# Design review: a minibinder against a bacterial antibiotic biosynthesis monooxygenase

Target, a bacterial antibiotic biosynthesis monooxygenase: MNPTDIHVIIRYRAQPGQAETALRELAALVTVVRREERDCTGIIIVQRDEDPCDFTLLETWTSREAYAGPHLQTPHIQAFKARAGGFMAGAPEITYWREGCRV

Starting binder: SYEGLSEEERREALREEFYRRAKYMRDVVAQQLRELPSEELREQYFKNLKALLREYFEDEEEYEEILEEQEEIGRRTFQ

Predicted complex (target, then binder):
């Protein structure tokens, strides 16, 4: 991971009882992203320890434009959006961050 | 799960599921359009809406009625 990469933090909440489905769907999606999109340099999916319906995706990309532009137009993202209402409670929160320090 | 429901109850549950999925797509696309306007994202939304509607409604009159409703909501949402 390059320290000049942009960090994209994406927060989802799964519908009640759908945490396993949401994890499976997210894992399948990010596997395609890492295979198909060279501008994505890393993805970690974490679930809140006390509530597995709370998901955070910790992603790194070569640029914000790569994430917000062509990434969102890919067939795999479009397919995910069409399915996600079946297991996600609402639209994700998406925020952009620069590395401040690494130890 | 729809197991154990009458045919009428099953149809109602499927209708509710469609509206949840359609609203989800609309909310996500609206969020993206507010951040970066894109005719491609608008066009993709309406294409996906039609495909989703076909998954849930086989009756042509019902399909057309709901499609017109949902297209109007989308246009208003994306202004």

Nothing here was measured; all structures and binding effects were predicted by computation.

## 1. Glu35Gly, Leu36Met, Ser38Ala

In the starting binder, the first baseline, Glu35 on helix 1 formed a salt bridge with target Arg64 and lay against Tyr96. The binder's loop residues Leu36 and Ser38 grazed target Ala68 and Gln73, respectively.

As far as predicted binding went, these substitutions were highly detrimental. No reliable pose emerged. Glycine removed the charge and may have loosened the helix end, though its effect was not isolated.

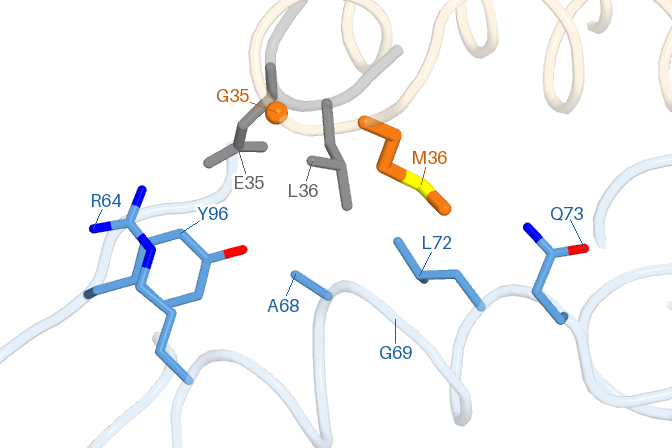
Leu36Met and Glu35Gly near target Arg64, Ala68 and Tyr96, with old side chains gray, new ones orange and target residues blue. The close-ups each come from a single predicted structure, whose polar contacts are dashed; some don't hold up in repeat predictions, and the text doesn't count them.

## 2. Arg21Ile, Tyr24Thr, Gln31Phe

On binder helix 1, Arg21 and Gln31 hydrogen-bonded to the backbones of target Ala82 and Pro92, respectively. Binder Tyr24 covered target Ala84, Gly85, Met88 and Gly90.

With these substitutions, the complex was predicted to form far less readily. The binder could not be placed with confidence, plausibly because two hydrogen-bonding side chains and a broad ring disappeared together.

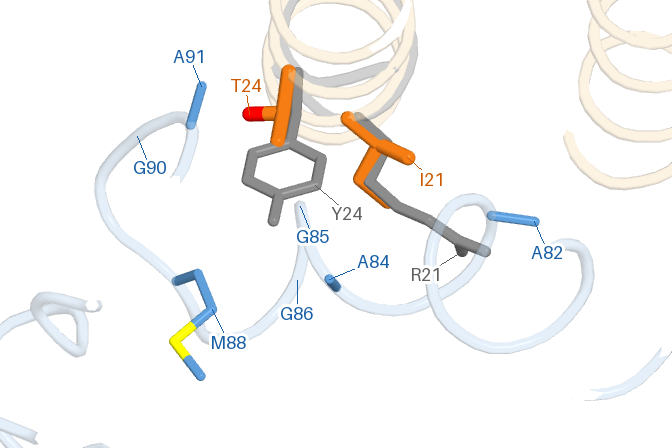
Tyr24Thr and Arg21Ile, overlaid on the earlier pose, near target Ala82, Gly85 and Met88.

## 3. Tyr24Phe, Val28Ser

Binder Tyr24 lay on the patch around target Gly85, and Val28, a helical turn along, rested against target Lys81 and Ala91.

Predicted binding stayed about level, and the baseline was kept. Phe24 held the patch and added target Ala91, while Ser28 kept only Lys81. Binder Gln44 lost its hydrogen bonds to target Gln73 and Gln78. The tyrosine hydroxyl looked dispensable, although opposing effects may have cancelled.

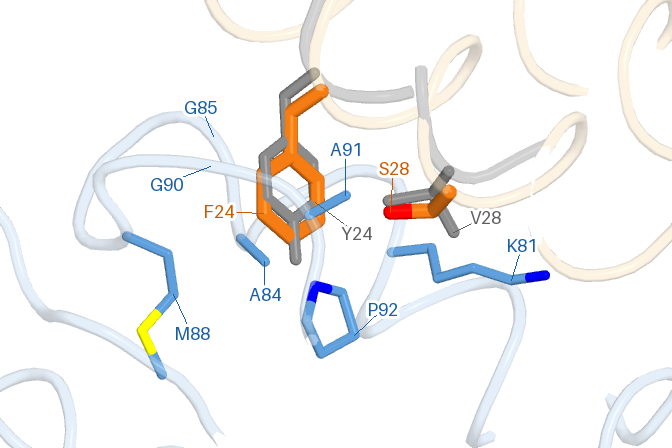
Tyr24Phe and Val28Ser near target Lys81, Gly85 and Ala91.

## 4. Gln32Asp, Leu36Gln

Gln32 on binder helix 1 touched target Leu72 and hydrogen-bonded to Lys81, while Leu36 hardly reached target Ala68.

The pair produced tighter predicted binding and became the baseline. Asp32 stayed against target Leu72 and formed a salt bridge with Lys81, and Gln36 hydrogen-bonded to the backbone of target Gly69. Binder Tyr24 and Glu35 gained packing, while Gln44 lost its hydrogen bonds. Either the new charge pair or the backbone bond could explain the gain.

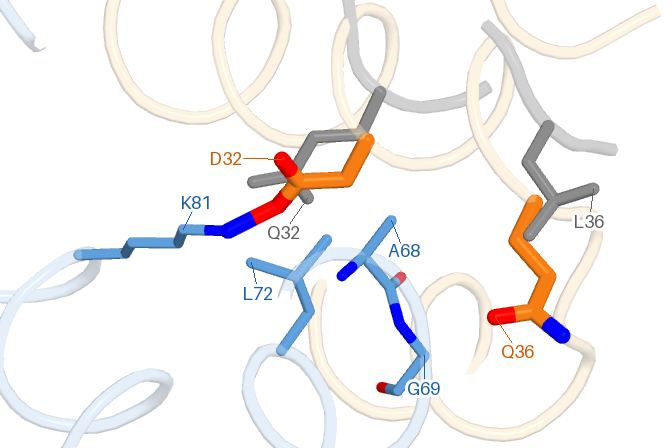
Gln32Asp and Leu36Gln near target Gly69, Leu72 and Lys81.

## 5. Tyr24Phe, Gln31Glu, Gln36Glu

Binder Tyr24 covered its patch, while Gln31 and Gln36 bonded to the backbones of target Pro92 and Gly69.

For binding the target, this set was predicted to be detrimental. Phe24 kept the ring's contacts, but both backbone bonds vanished. The likely reason was that glutamate, unlike glutamine, cannot donate a hydrogen bond to a carbonyl.

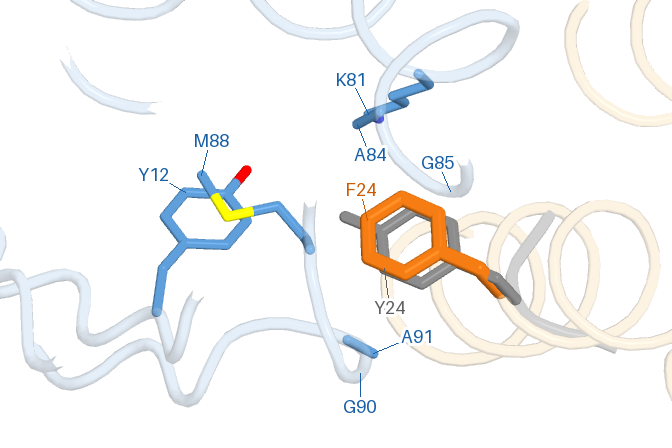
Tyr24Phe near target Gly85, Met88 and Ala91.

## 6. Val28Gln, Asp32Tyr

Binder Val28 leaned on target Lys81 and Ala91, and Asp32 paired with the same lysine.

The substituted binder was expected to form its complex far less readily. It had no dependable pose. Removing the acid and enlarging both side chains may have left target Lys81 unpaired and crowded.

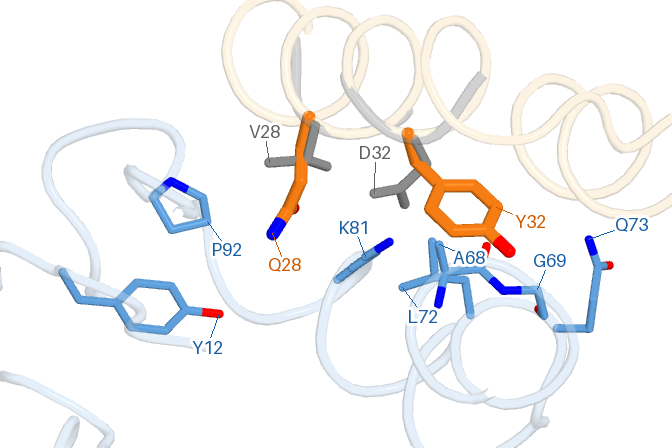
Asp32Tyr and Val28Gln, overlaid on the earlier pose, near target Leu72 and Lys81.

## 7. Asp32Leu, Gln36Glu

Binder Asp32 contacted target Leu72 and Lys81, and Gln36 bonded to the backbone of target Gly69.

Predicted binding went down sharply, with the binder's placement uncertain. Leucine might have suited target Leu72 but could not replace the salt bridge, and Glu36 lacked the amide donor. Either loss may have mattered.

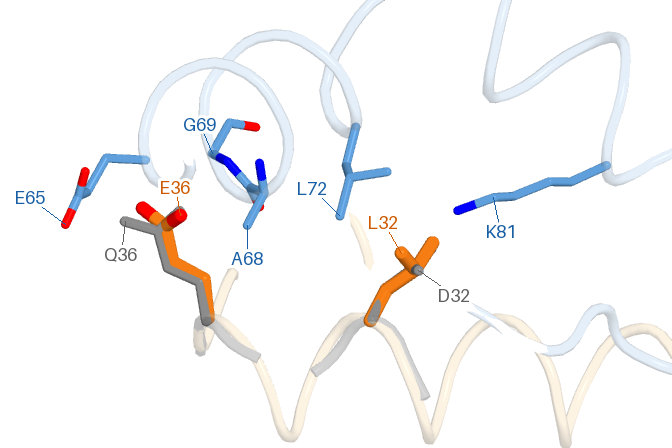
Asp32Leu and Gln36Glu, overlaid on the earlier pose, near target Gly69, Leu72 and Lys81.

## 8. Tyr24Ile, Glu35Tyr

Binder Tyr24 spanned the patch from target Ala84 to Ala91. Glu35 paired with target Arg64 and touched Ala68 and Tyr96.

These substitutions produced weaker modelled binding. Ile24 reached only target Gly85 and Gly90, and Tyr35 lay against target Arg64 and Ala68 without a salt bridge. Binder Gln36 also lost its backbone bond. New packing by binder Gln31 and Asn48 apparently did not compensate.

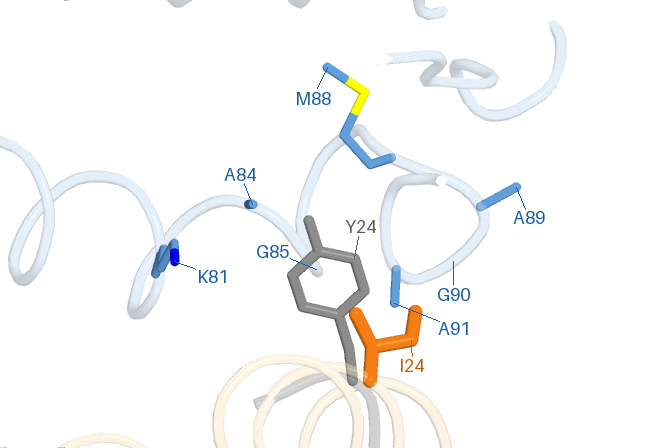
Tyr24Ile near target Gly85, Met88 and Gly90.

## 9. Arg21Gln, Asp32Tyr, Glu40Gln

Binder Arg21 rested on target Gly85, Asp32 paired with target Lys81, and Glu40 on helix 2 grazed target Gln73.

The combination was strongly detrimental to predicted binding and gave no trustworthy pose. As in variants 6 and 7, the missing Asp32 salt bridge was the common suspect.

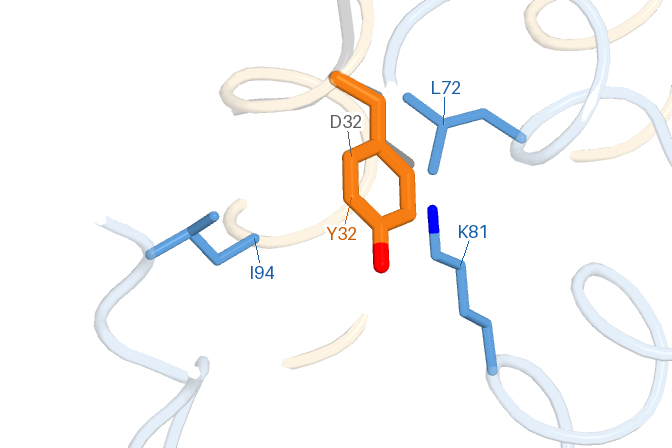
Asp32Tyr, overlaid on the earlier pose, near target Leu72, Lys81 and Ile94.

## 10. Tyr24Ile, Gln31Tyr

Binder Tyr24 covered the patch around target Gly85, and Gln31 bonded to the backbone of target Pro92.

After these substitutions, the complex was predicted to form much less readily. Its geometry was unresolved. Ile24 had retained a pose in variant 8, so losing the Gln31 amide may have compounded poorer packing.

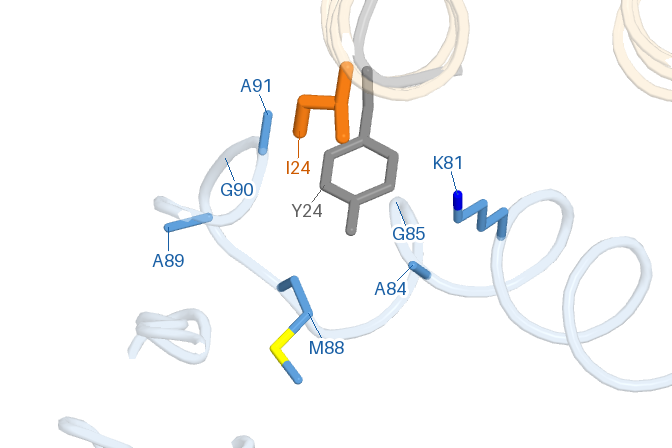
Tyr24Ile near target Ala84, Gly85 and Gly90.

## 11. Arg21Phe, Asp27Asn, Glu40Phe

Binder Arg21 touched target Gly85, while Asp27 on helix 1 and Glu40 only brushed target Ala91 and Gln73, respectively.

Computed binding went down. Phe21 lay on target Gly85 and Gly86, Phe40 met target Gln73, and Asn27 remained marginal. These contacts did not explain the decline.

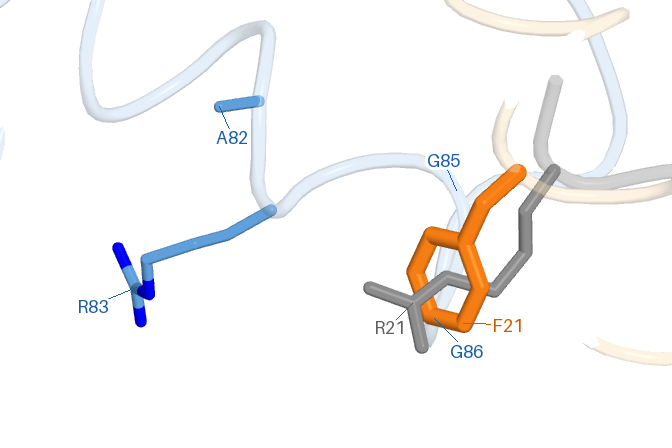
Arg21Phe near target Ala82, Gly85 and Gly86.

## 12. Tyr24Phe, Glu40Asp

Binder Tyr24 contacted target Ala84, Gly85, Met88, Gly90 and Ala91, and Glu40 scarcely reached target Gln73.

The result was tighter predicted binding, and both substitutions entered the baseline. Phe24 kept the same partners, and Asp40 had no lasting contact. The largely nonpolar patch may prefer a ring without a hydroxyl, but the contacts showed no clear cause, and Phe24 had brought no net gain with other substitutions in variants 3 and 5.

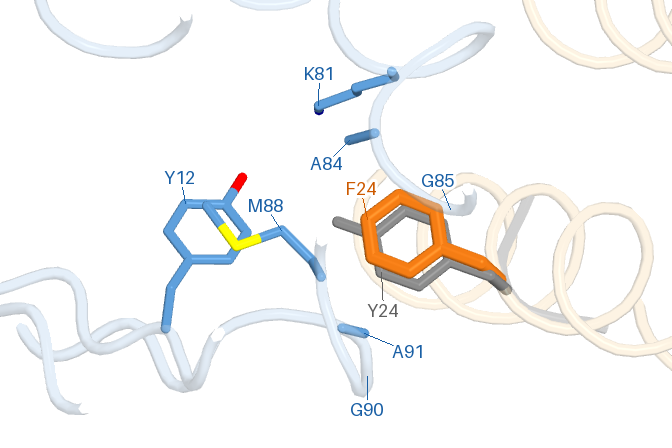
Tyr24Phe near target Tyr12, Gly85 and Met88.

## 13. Arg20Gln, Phe24Tyr

On binder helix 1, Arg20 skimmed target Gln15, and Phe24 occupied the nonpolar patch.

As far as modelled binding went, the pair was detrimental. Gln20 made only glancing contacts, and Tyr24 lacked the packing against target Ala91. This fitted a preference for phenylalanine, although removing Arg20 could have contributed.

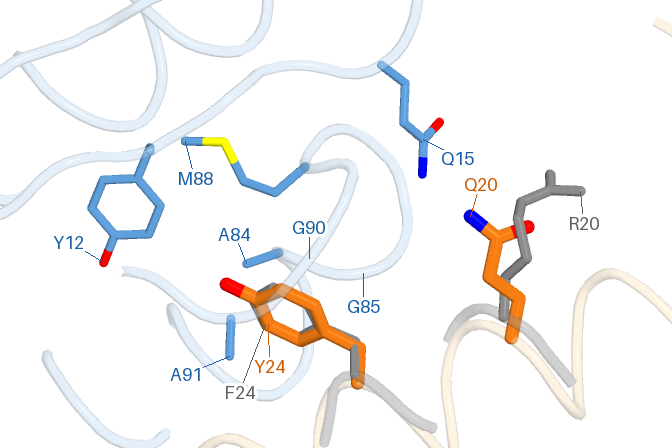
Phe24Tyr and Arg20Gln near target Gln15, Met88 and Ala91.

## 14. Phe24Tyr, Glu35Lys, Asn48Leu

Binder Phe24 covered its patch, Glu35 paired with target Arg64, and Asn48 on helix 2 grazed target Ala82.

With this set, the complex was expected to form far less readily. Tyr24 retained the patch and Leu48 met target Gln78, but Lys35 only brushed target Ile94 and Tyr96. Replacing a salt bridge with like charges near target Arg64 was the likeliest cause.

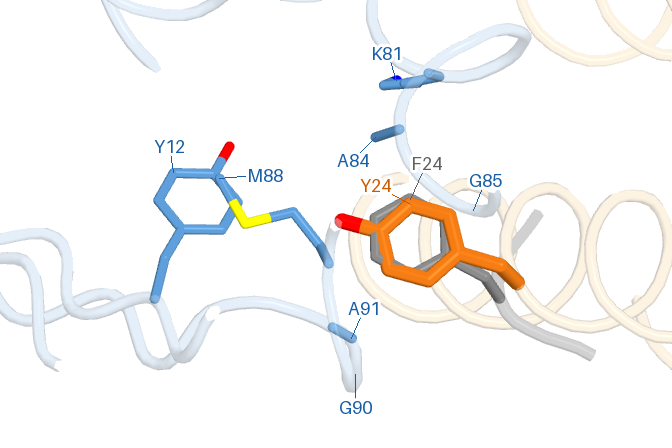
Phe24Tyr near target Gly85, Met88 and Ala91.

## 15. Val28Ser, Ile73Ala, Gly74Ala

Binder Val28 sat against target Lys81 and Ala91. Ile73 and Gly74, on binder helix 3, had no stable target contact.

Predicted binding went up, making this variant the baseline. Ser28 hydrogen-bonded to target Lys81, Phe24 added target Tyr12 and Lys81, and Asn48 bonded to target Gln78. Binder Arg21 and Leu41 lost some packing.

Neither alanine engaged the target, though replacing glycine may have steadied helix 3. Serine could not take sole credit, since it had shown neither this bond nor a net gain in variant 3.

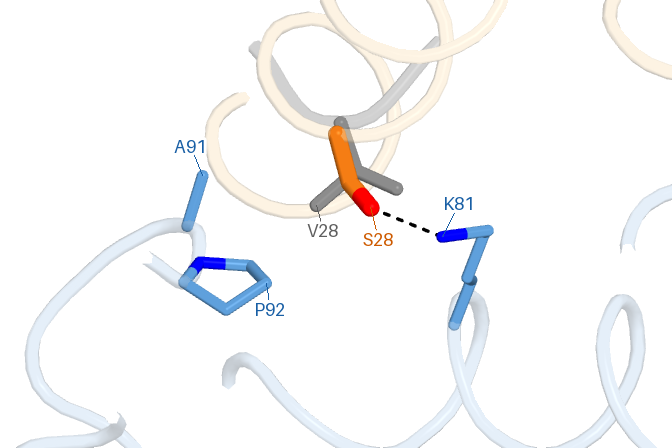
Val28Ser near target Lys81, Ala91 and Pro92.

## 16. Phe24Ala, Leu41Ile, Gln44Glu

Binder Phe24 touched target Tyr12 and Lys81 as well as its original patch. On helix 2, Leu41 grazed target Leu72 and Gln78, and Gln44 rested on that same glutamine.

These substitutions produced far weaker predicted binding, with no credible pose. A methyl group probably could not fill the ring's space, though the helix 2 changes may have added to the loss.

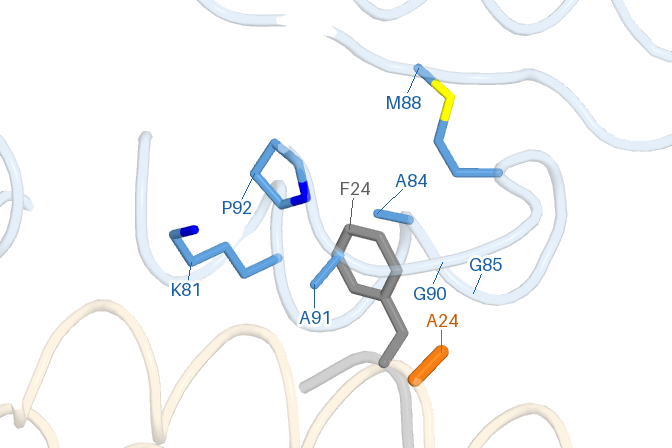
Phe24Ala near target Lys81, Gly85 and Met88.

## 17. Ser28Asp, Val29Ala

Binder Ser28 hydrogen-bonded to target Lys81, which neighboring Val29 only skimmed.

For predicted binding, the pair was roughly neutral, and the baseline stood. Asp28 formed a salt bridge with target Lys81 and binder Leu41 gained packing, but Phe24 lost target Tyr12 and Lys81. A second acid may have added little to a lysine already paired with binder Asp32.

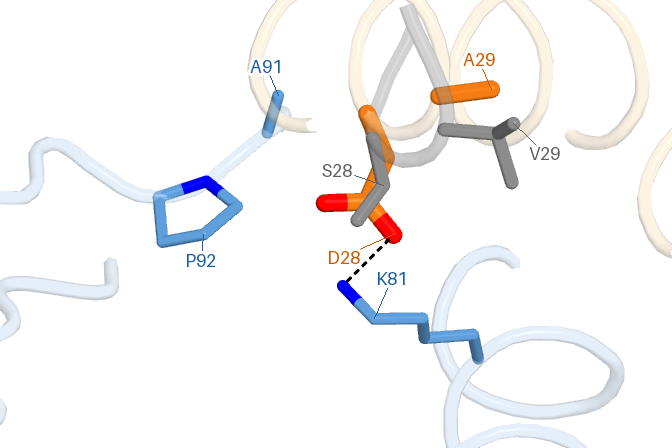
Ser28Asp and Val29Ala near target Lys81, Ala91 and Pro92.

## 18. Phe24Tyr, Glu35Lys

Binder Phe24 filled its extended patch, and Glu35 engaged target Arg64, Ala68 and Tyr96.

So altered, the binder was predicted to form its complex far less readily. Tyr24 lost target Tyr12 and Lys81, Lys35 made no salt bridge, and binder Asn48 lost its hydrogen bond. The resemblance to variant 14 again pointed to the charge reversal, though tyrosine accompanied it both times.

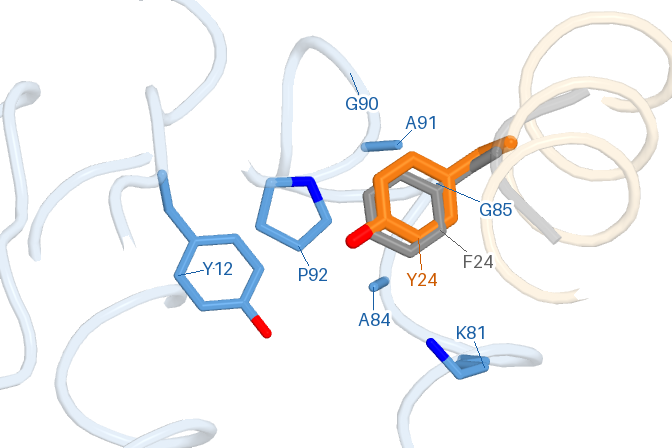
Phe24Tyr near target Tyr12, Lys81 and Gly85.

## 19. Ser28Asp, Asn48Leu

Binder Ser28 and Asn48 hydrogen-bonded to target Lys81 and Gln78, respectively.

Modelled binding fell steeply. Asp28 paired with target Lys81, while Leu48 lay on target Ala82 without the Gln78 bond. Binder Phe24 and Met25 lost some packing, although Gln31 gained a bond to the backbone of target Ile94. Because Asp28 had been tolerated in variant 17, Asn48Leu was the likelier cause.

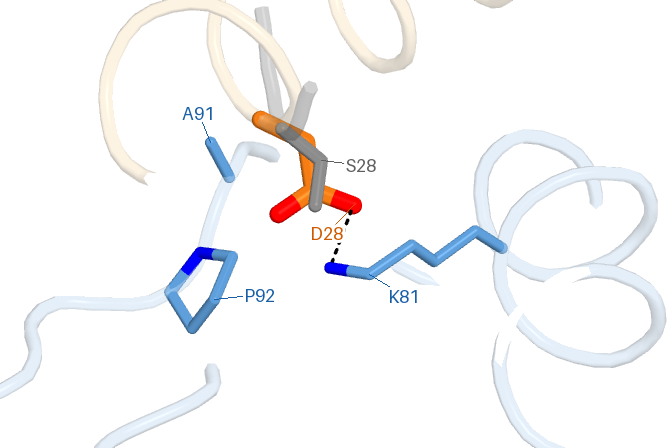
Ser28Asp near target Lys81, Ala91 and Pro92.

## What the predictions favored

Variant 15 was the best design, with a confidently modelled interface and far better predicted binding than the start. It carried Tyr24Phe, Val28Ser, Gln32Asp, Leu36Gln, Glu40Asp, Ile73Ala and Gly74Ala.

Final binder: SYEGLSEEERREALREEFYRRAKFMRDSVAQDLREQPSEDLREQYFKNLKALLREYFEDEEEYEEILEEQEEAARRTFQ

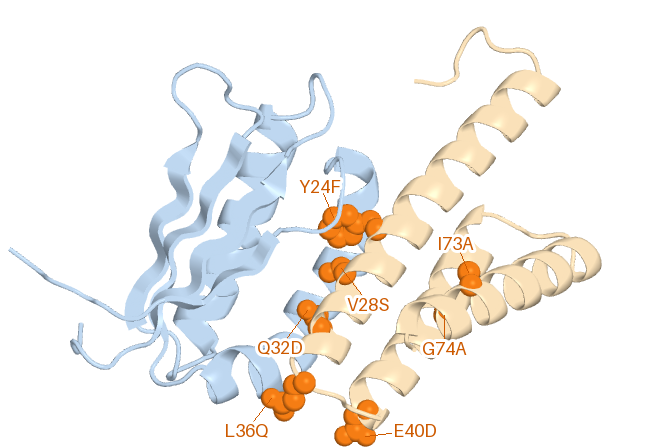
The whole final complex, with the target pale blue, the binder pale orange and side chains that differ from the start as orange spheres.

No substitution was tried alone, so these preferences remained inferences. Binder helix 1 carried most of the interface. The predictions favored an aromatic ring at position 24, preferably phenylalanine, over the target surface around Gly85, Met88 and Gly90. They also favored two acids: Asp32 for target Lys81 and Glu35 for target Arg64. Binder position 28 accepted compact side chains, with serine able to bond to target Lys81.

Around that core, the favored binder residues were hydrogen-bonding ones: Arg21 and Gln31 for the backbones of target Ala82 and Pro92, and Ser38 and Asn48 for target Gln73 and Gln78. Binder Gln36 was retained, although its backbone bond was not evident in the final interface.

The predictions argued against nonaromatic residues at binder position 24, removing either acid, and especially lysine at 35. They also disfavored glutamate at 31 or 36 and hydrophobic replacements at 21, 31 or 48, even where these added packing.